# Refining a minibinder against a corrinoid adenosyltransferase

The starting design is a helical minibinder of 81 residues: MSIKEEVIEELLKIYDVVQSSKDKEELYKEFERAVGGRGLDVLDVLFNSKSREEAREKAKNNPEVLKYIPIIIAIYYGLAD

Its target is a corrinoid adenosyltransferase from Mycoplasmatota: MNYYTRTGDQMTTSVITKRVYKNHPLVECLGTIDELQSHLMLCTHYVDEKKQDLLKNLAASFFSYSADLIGVGSCRMTEDNVLALEKSVDEISQTLPKQQGFLLPGTTLANAQIHIARTVARRLERTLVTYARKKTIPAVLLKYINRVSDLLYVLARSVE

Here is the predicted structure of the unmutated complex.
């Protein structure tokens, strides 16, 4: 983008209306991130303190995620962030009883809220894939959101 | 520089552009329409701060502003695409 040579022209009312009003894929991604963060924070009201801290830290991570997605500053999301999610998935999975059959999502209020957050995370992943068709994004962002879905699944299981 | 500071500095570049515009009222209406309801605090910083430093302090001290800066940046840069 040739920001500094075209700033005044690009800020005209007609330019803004045409571009932004058409729900640019990046704006859709950021809106879905906002929705996911809201659902993650909602879940904190239904779980114990350790799970609250996990969810709060997860919600907070999406600020750095968003900054990386829009290309502002130094890249802050790393493979270590993905590994930390994988460790959490493994730790929670080890506490789960063996599932012997199909359980419908929403067996408790806590389980229901976490599954809703999980489905929003899955929508974010699809929205990011759509955006990535037009713009290269850091690969770690796709890895991260995929693991977030896995984390939310096992977390929902843990509060059945 | 923290990621929060980097994001705020990018917002301040947008502040400079908004403050130099002849069409502020029309720009505000278009940003308002694009951002929906949750970005309004960021628009207040961009349009109603009396100086760059006041805008910086408002962004640093208000978590709702800080949270929604990325959407404003995306709207602004989407204008070039």

All structures and binding effects described here come from computation rather than experiment.

The binder's first helix rests on target Phe63 and forms a salt bridge with target Arg76. Its second helix follows the target loop around Ile16 and Val20, while its fifth lies across target Leu26, Leu30, Asp34, Phe63 and Ile70. Each variant is compared with its parent, the best design so far.

1. The first variant has glutamate in place of Lys13, a first-helix residue with no stable target contact. Predicted binding is reduced. No reliable pose emerges, and the contacts do not explain the loss.

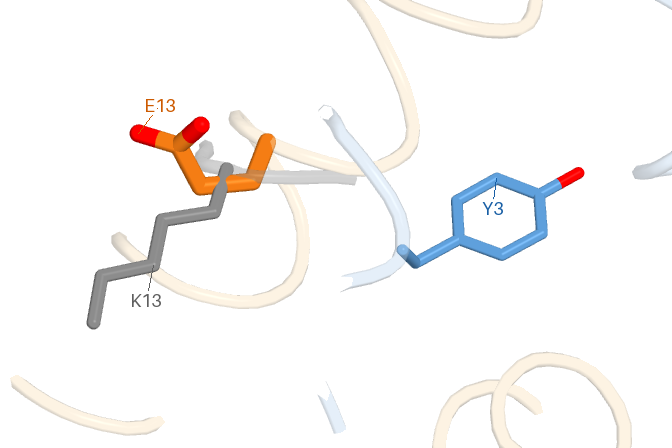
Glutamate in place of Lys13 near target Tyr3, with the old side chain gray, the new one orange and the target blue. Each close-up shows one of several predicted models, with close polar atoms joined by dashes; some don't hold up in repeat predictions, and the text doesn't count them.

2. Histidine goes in place of Glu30, which touches target Thr13 and hydrogen-bonds to target Thr17. The variant scores below the parent. Its placement is uncertain, but the ring may fit this loop less well than a flexible side chain.

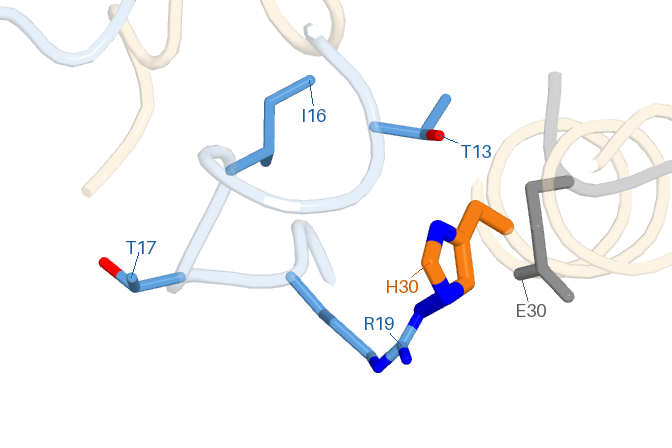
Histidine in place of Glu30, with target Thr13, Ile16, Thr17 and Arg19.

3. Methionine in place of Arg33 comes with leucine in place of Tyr76; the old residues touch target Tyr21 and Met11, respectively. The pair is computed to be strongly unfavorable. There is no dependable pose, and neither change can be singled out.

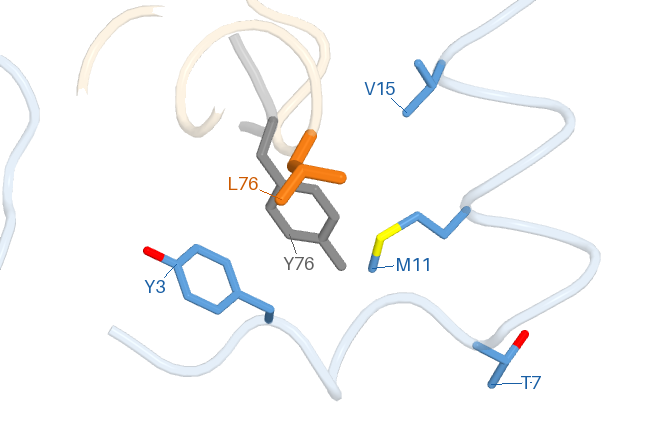
Leucine in place of Tyr76, with target Tyr3, Thr7, Met11 and Val15.

4. Glutamate stands in place of Pro70, which lies in the fifth helix against target Phe63 and Ser66. Predicted binding is greatly reduced. The complex cannot be modelled with confidence, perhaps because burying a charge in this largely hydrophobic patch is costly.

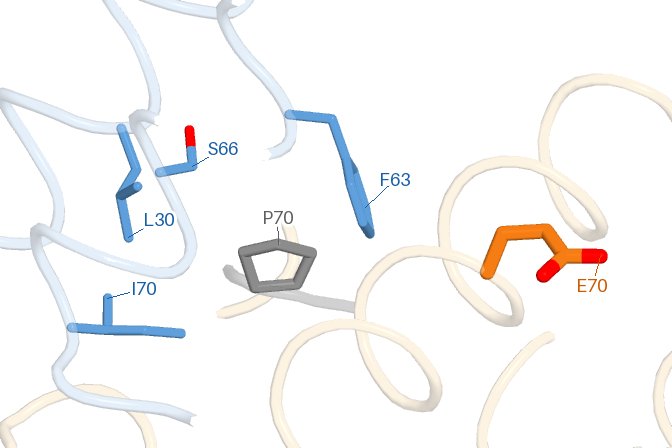
Glutamate in place of Pro70, overlaid on the parent's pose, with target Leu30, Phe63, Ser66 and Ile70.

5. This variant has tryptophan in place of Tyr68, which hydrogen-bonds to target Asp34, and threonine in place of Asp81, which grazes target Arg19 and His24. It scores below the parent and has no reliable pose. Losing either the tyrosine hydroxyl or the aspartate's charge could be responsible.

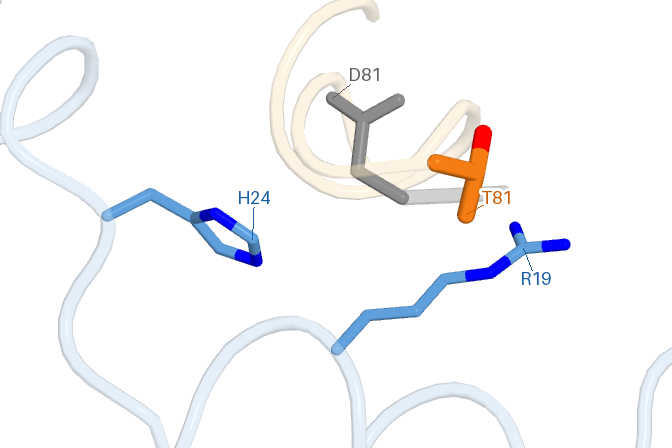
Threonine in place of Asp81, with target Arg19 and His24.

6. The first helix takes valine in place of Glu10 and tyrosine in place of Val17, positions that brush target Val72 and Met11, respectively. Predicted binding falls sharply. With no trustworthy pose, the cause stays unclear.

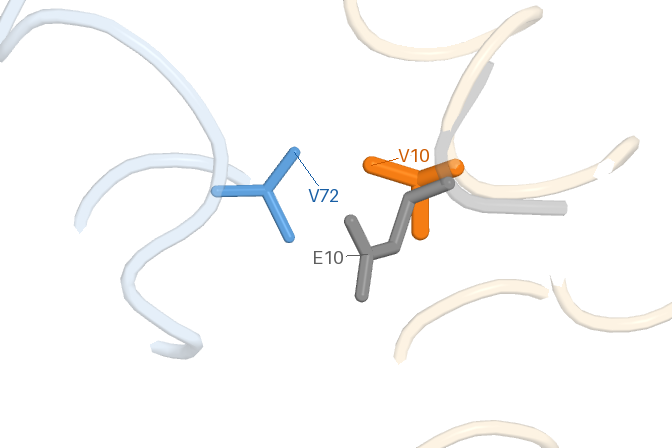
Valine in place of Glu10, overlaid on the parent's pose, with target Val72.

7. Phenylalanine goes in place of Pro70, beside target Phe63 and Ser66. Predicted binding is greatly improved, and this variant becomes the parent. The ring keeps both contacts and adds target Leu30, Ala67 and Ile70, probably filling a hydrophobic hollow that proline leaves partly empty. The binder shifts, loosening Lys4 from target Phe63 and releasing Glu30 from target Thr13 and Thr17.

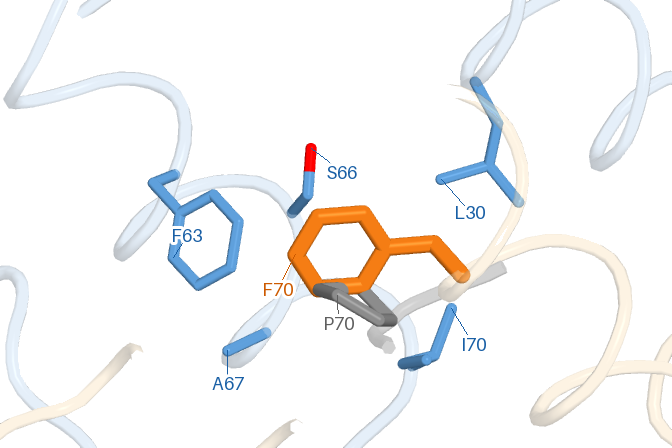
Phenylalanine in place of Pro70, with target Leu30, Phe63, Ser66, Ala67 and Ile70.

8. Arginine in place of Lys4 is paired with methionine in place of Glu30; the old residues now only skim target Phe63 and Ile16, respectively. Predicted binding is essentially unchanged, so the parent stays. Arginine meets target Phe63 and methionine meets target Val15 and Val20, with no evident net benefit.

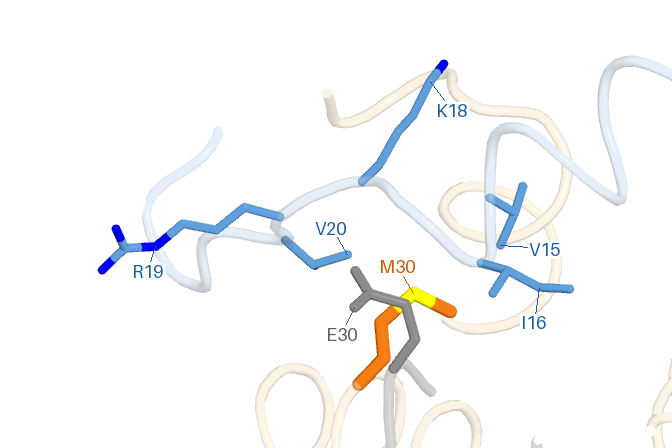
Methionine in place of Glu30, with target Val15, Ile16, Lys18, Arg19 and Val20.

9. The second helix receives glutamine in place of Glu26, which has no lasting target contact, and glutamate in place of Arg33, which grazes target Lys22. The variant scores above the parent, and both changes are kept. Neither new residue holds a contact, though binder Glu6 gains a hydrogen bond to target Ser74 and binder Leu66 meets target Phe63. Removing a positive charge near target Lys22 may help, but that change is not tested alone.

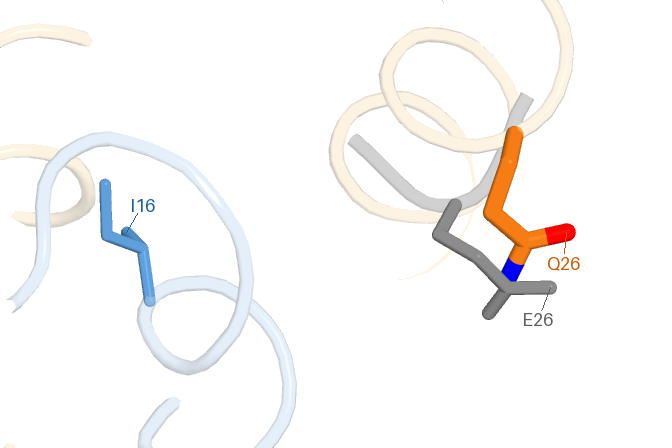
Glutamine in place of Glu26, with target Ile16.

10. Alanine stands in place of Gly78, a fifth-helix residue without a stable target contact. The change is computed to be strongly unfavorable. The methyl group reaches target Val20, but the binder shifts, gaining some contacts while losing those of Glu30, Leu66 and Leu79 with target Thr17, Phe63 and Ile70. So small a group may not repay the rearrangement.

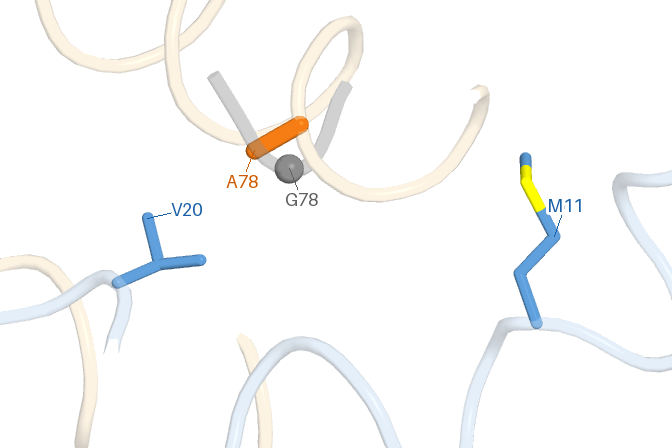
Alanine in place of Gly78, with target Met11 and Val20.

11. Arginine goes in place of Lys67, which forms a salt bridge with target Asp34, and leucine in place of Gly78, which has no steady partner. The pair is computed to be favorable and is carried forward. Arginine keeps the bridge, and leucine lies against target Val20 and His24. The binder shifts, giving up a few contacts as Ala74, Tyr77 and Leu79 meet target Leu26, Val72 and Val20. Leucine may bury enough surface to repay the move, although arginine could share the credit.

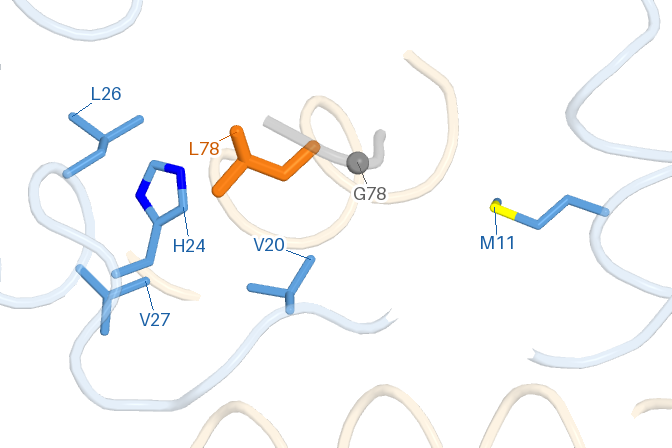
Leucine in place of Gly78, with target Met11, Val20, His24, Leu26 and Val27.

12. This variant has isoleucine in place of Val7, which touches target Phe63 and Val72, and methionine in place of Glu30, which now touches target Ile16 and pairs with target Arg19. Predicted binding is reduced. Isoleucine keeps only target Val72, methionine moves to target Val15, and binder Phe70 loses target Leu30. Poorer packing or the missing salt bridge could explain the result.

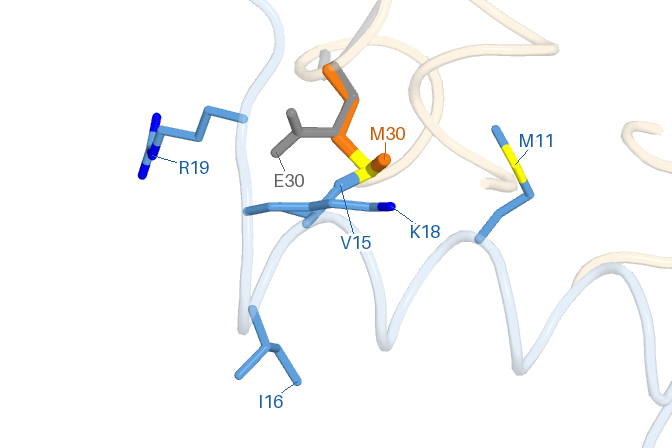
Methionine in place of Glu30, with target Met11, Val15, Ile16, Lys18 and Arg19.

13. Lysine in place of Glu30, the partner of target Arg19, comes with glutamate in place of Asn61, a fourth-helix residue with no stable target contact. The variant scores far below the parent and cannot be placed reliably. Repulsion between lysine and target Arg19 is plausible, though the other change may contribute.

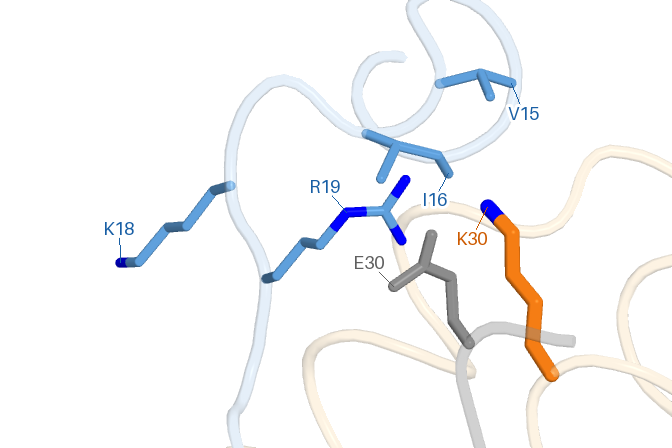
Lysine in place of Glu30, overlaid on the parent's pose, with target Val15, Ile16, Lys18 and Arg19.

14. Leucine stands in place of Ile3, which contacts target Phe63, Ala67 and Arg76, and phenylalanine in place of Ile73, which contacts target Ile70. Predicted binding is greatly reduced. Leucine trades target Ala67 for Ser64, and phenylalanine adds target Val72. Despite new hydrogen bonds elsewhere, binder Val7 loses target Phe63 and Val72, suggesting that the new shapes disturb neighboring packing.

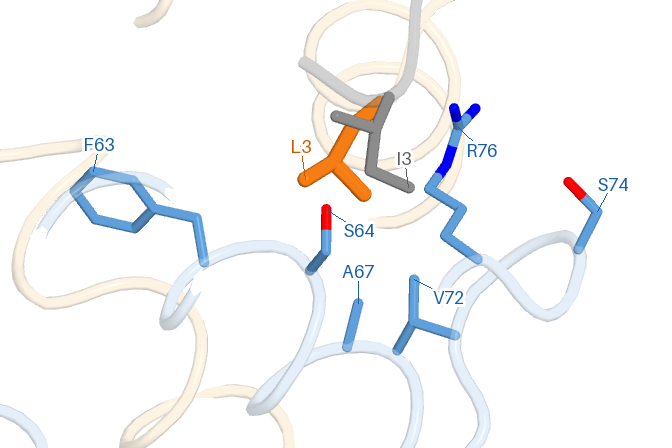
Leucine in place of Ile3, with target Phe63, Ser64, Ala67, Val72, Ser74 and Arg76.

15. Glutamate goes in place of Lys22, a binder loop residue without a steady contact, and methionine in place of Leu78, which rests on target Val20 and His24. The pair is computed to be unfavorable. Glutamate grazes target Thr12 and methionine keeps both of leucine's partners, so the contacts offer little explanation.

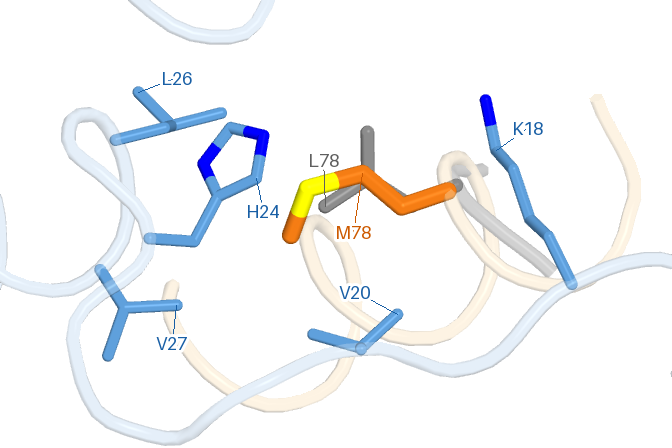
Methionine in place of Leu78, with target Lys18, Val20, His24, Leu26 and Val27.

16. Isoleucine in place of Val65, which has no stable target contact, accompanies glycine in place of Leu78, the neighbor of target Val20 and His24. This variant scores far below the parent. Neither new residue engages the target, and the binder shifts, exchanging several other contacts. Losing leucine's packing is the likeliest cause, though it is not isolated.

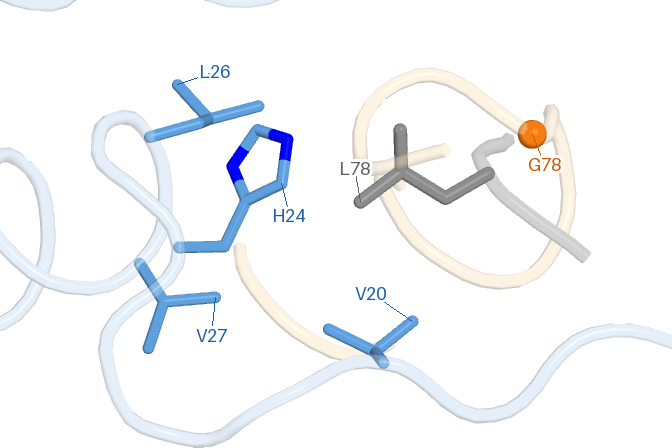
Glycine in place of Leu78, with target Val20, His24, Leu26 and Val27.

17. Serine goes in place of Ile3, which touches target Phe63, Ala67 and Arg76, and alanine in place of Glu30, which engages target Ile16 and Arg19. Predicted binding is about the same, and the parent is retained. Serine touches target Phe63 and Cys75, alanine has no steady partner, and binder Glu6 trades its bridge to target Arg76 for more contact with target Ser74. The lost salt bridges appear dispensable in this combination.

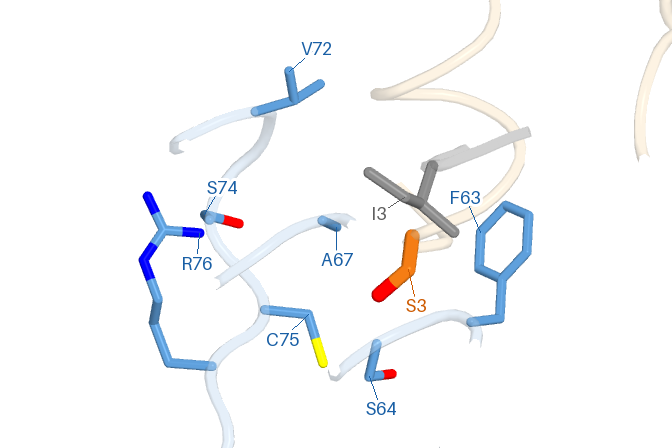
Serine in place of Ile3, with target Phe63, Ser64, Ala67, Val72, Ser74, Cys75 and Arg76.

The best design is variant 11, which carries Gln26, Glu33, Arg67, Phe70 and Leu78. It scores far above the start, and its interface is predicted with confidence. Its sequence is: MSIKEEVIEELLKIYDVVQSSKDKEQLYKEFEEAVGGRGLDVLDVLFNSKSREEAREKAKNNPEVLRYIFIIIAIYYLLAD

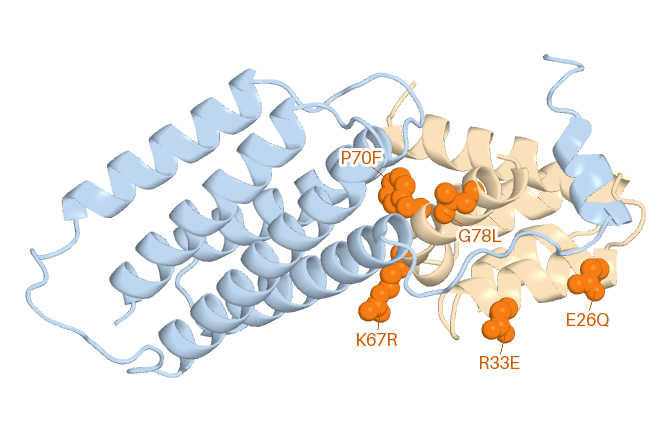
The final complex, with the target pale blue, the binder pale orange and the side chains that differ from the start as orange spheres.

Against this target, the predictions favor hydrophobic packing from the binder's fifth helix. The clearest gain is an aromatic ring at position 70, set among target Leu30, Phe63, Ala67 and Ile70. Leucine at 78 against target Val20 and His24 is also supported, though only through paired changes, and a positive side chain at 67 supplies the salt bridge to target Asp34.

Around this core, the predictions favor preserving the packing of binder Val7 and Ile73, while position 3 can accept serine in at least one combination. Near the target loop bearing Arg19 and Lys22, neutral or acidic side chains appear preferable: Gln26 together with Glu33, and glutamate or possibly alanine at 30. The single changes to avoid are glutamate at 70, alanine at 78 and histidine at 30, and paired changes also caution against lysine at 30 and a return to glycine at 78.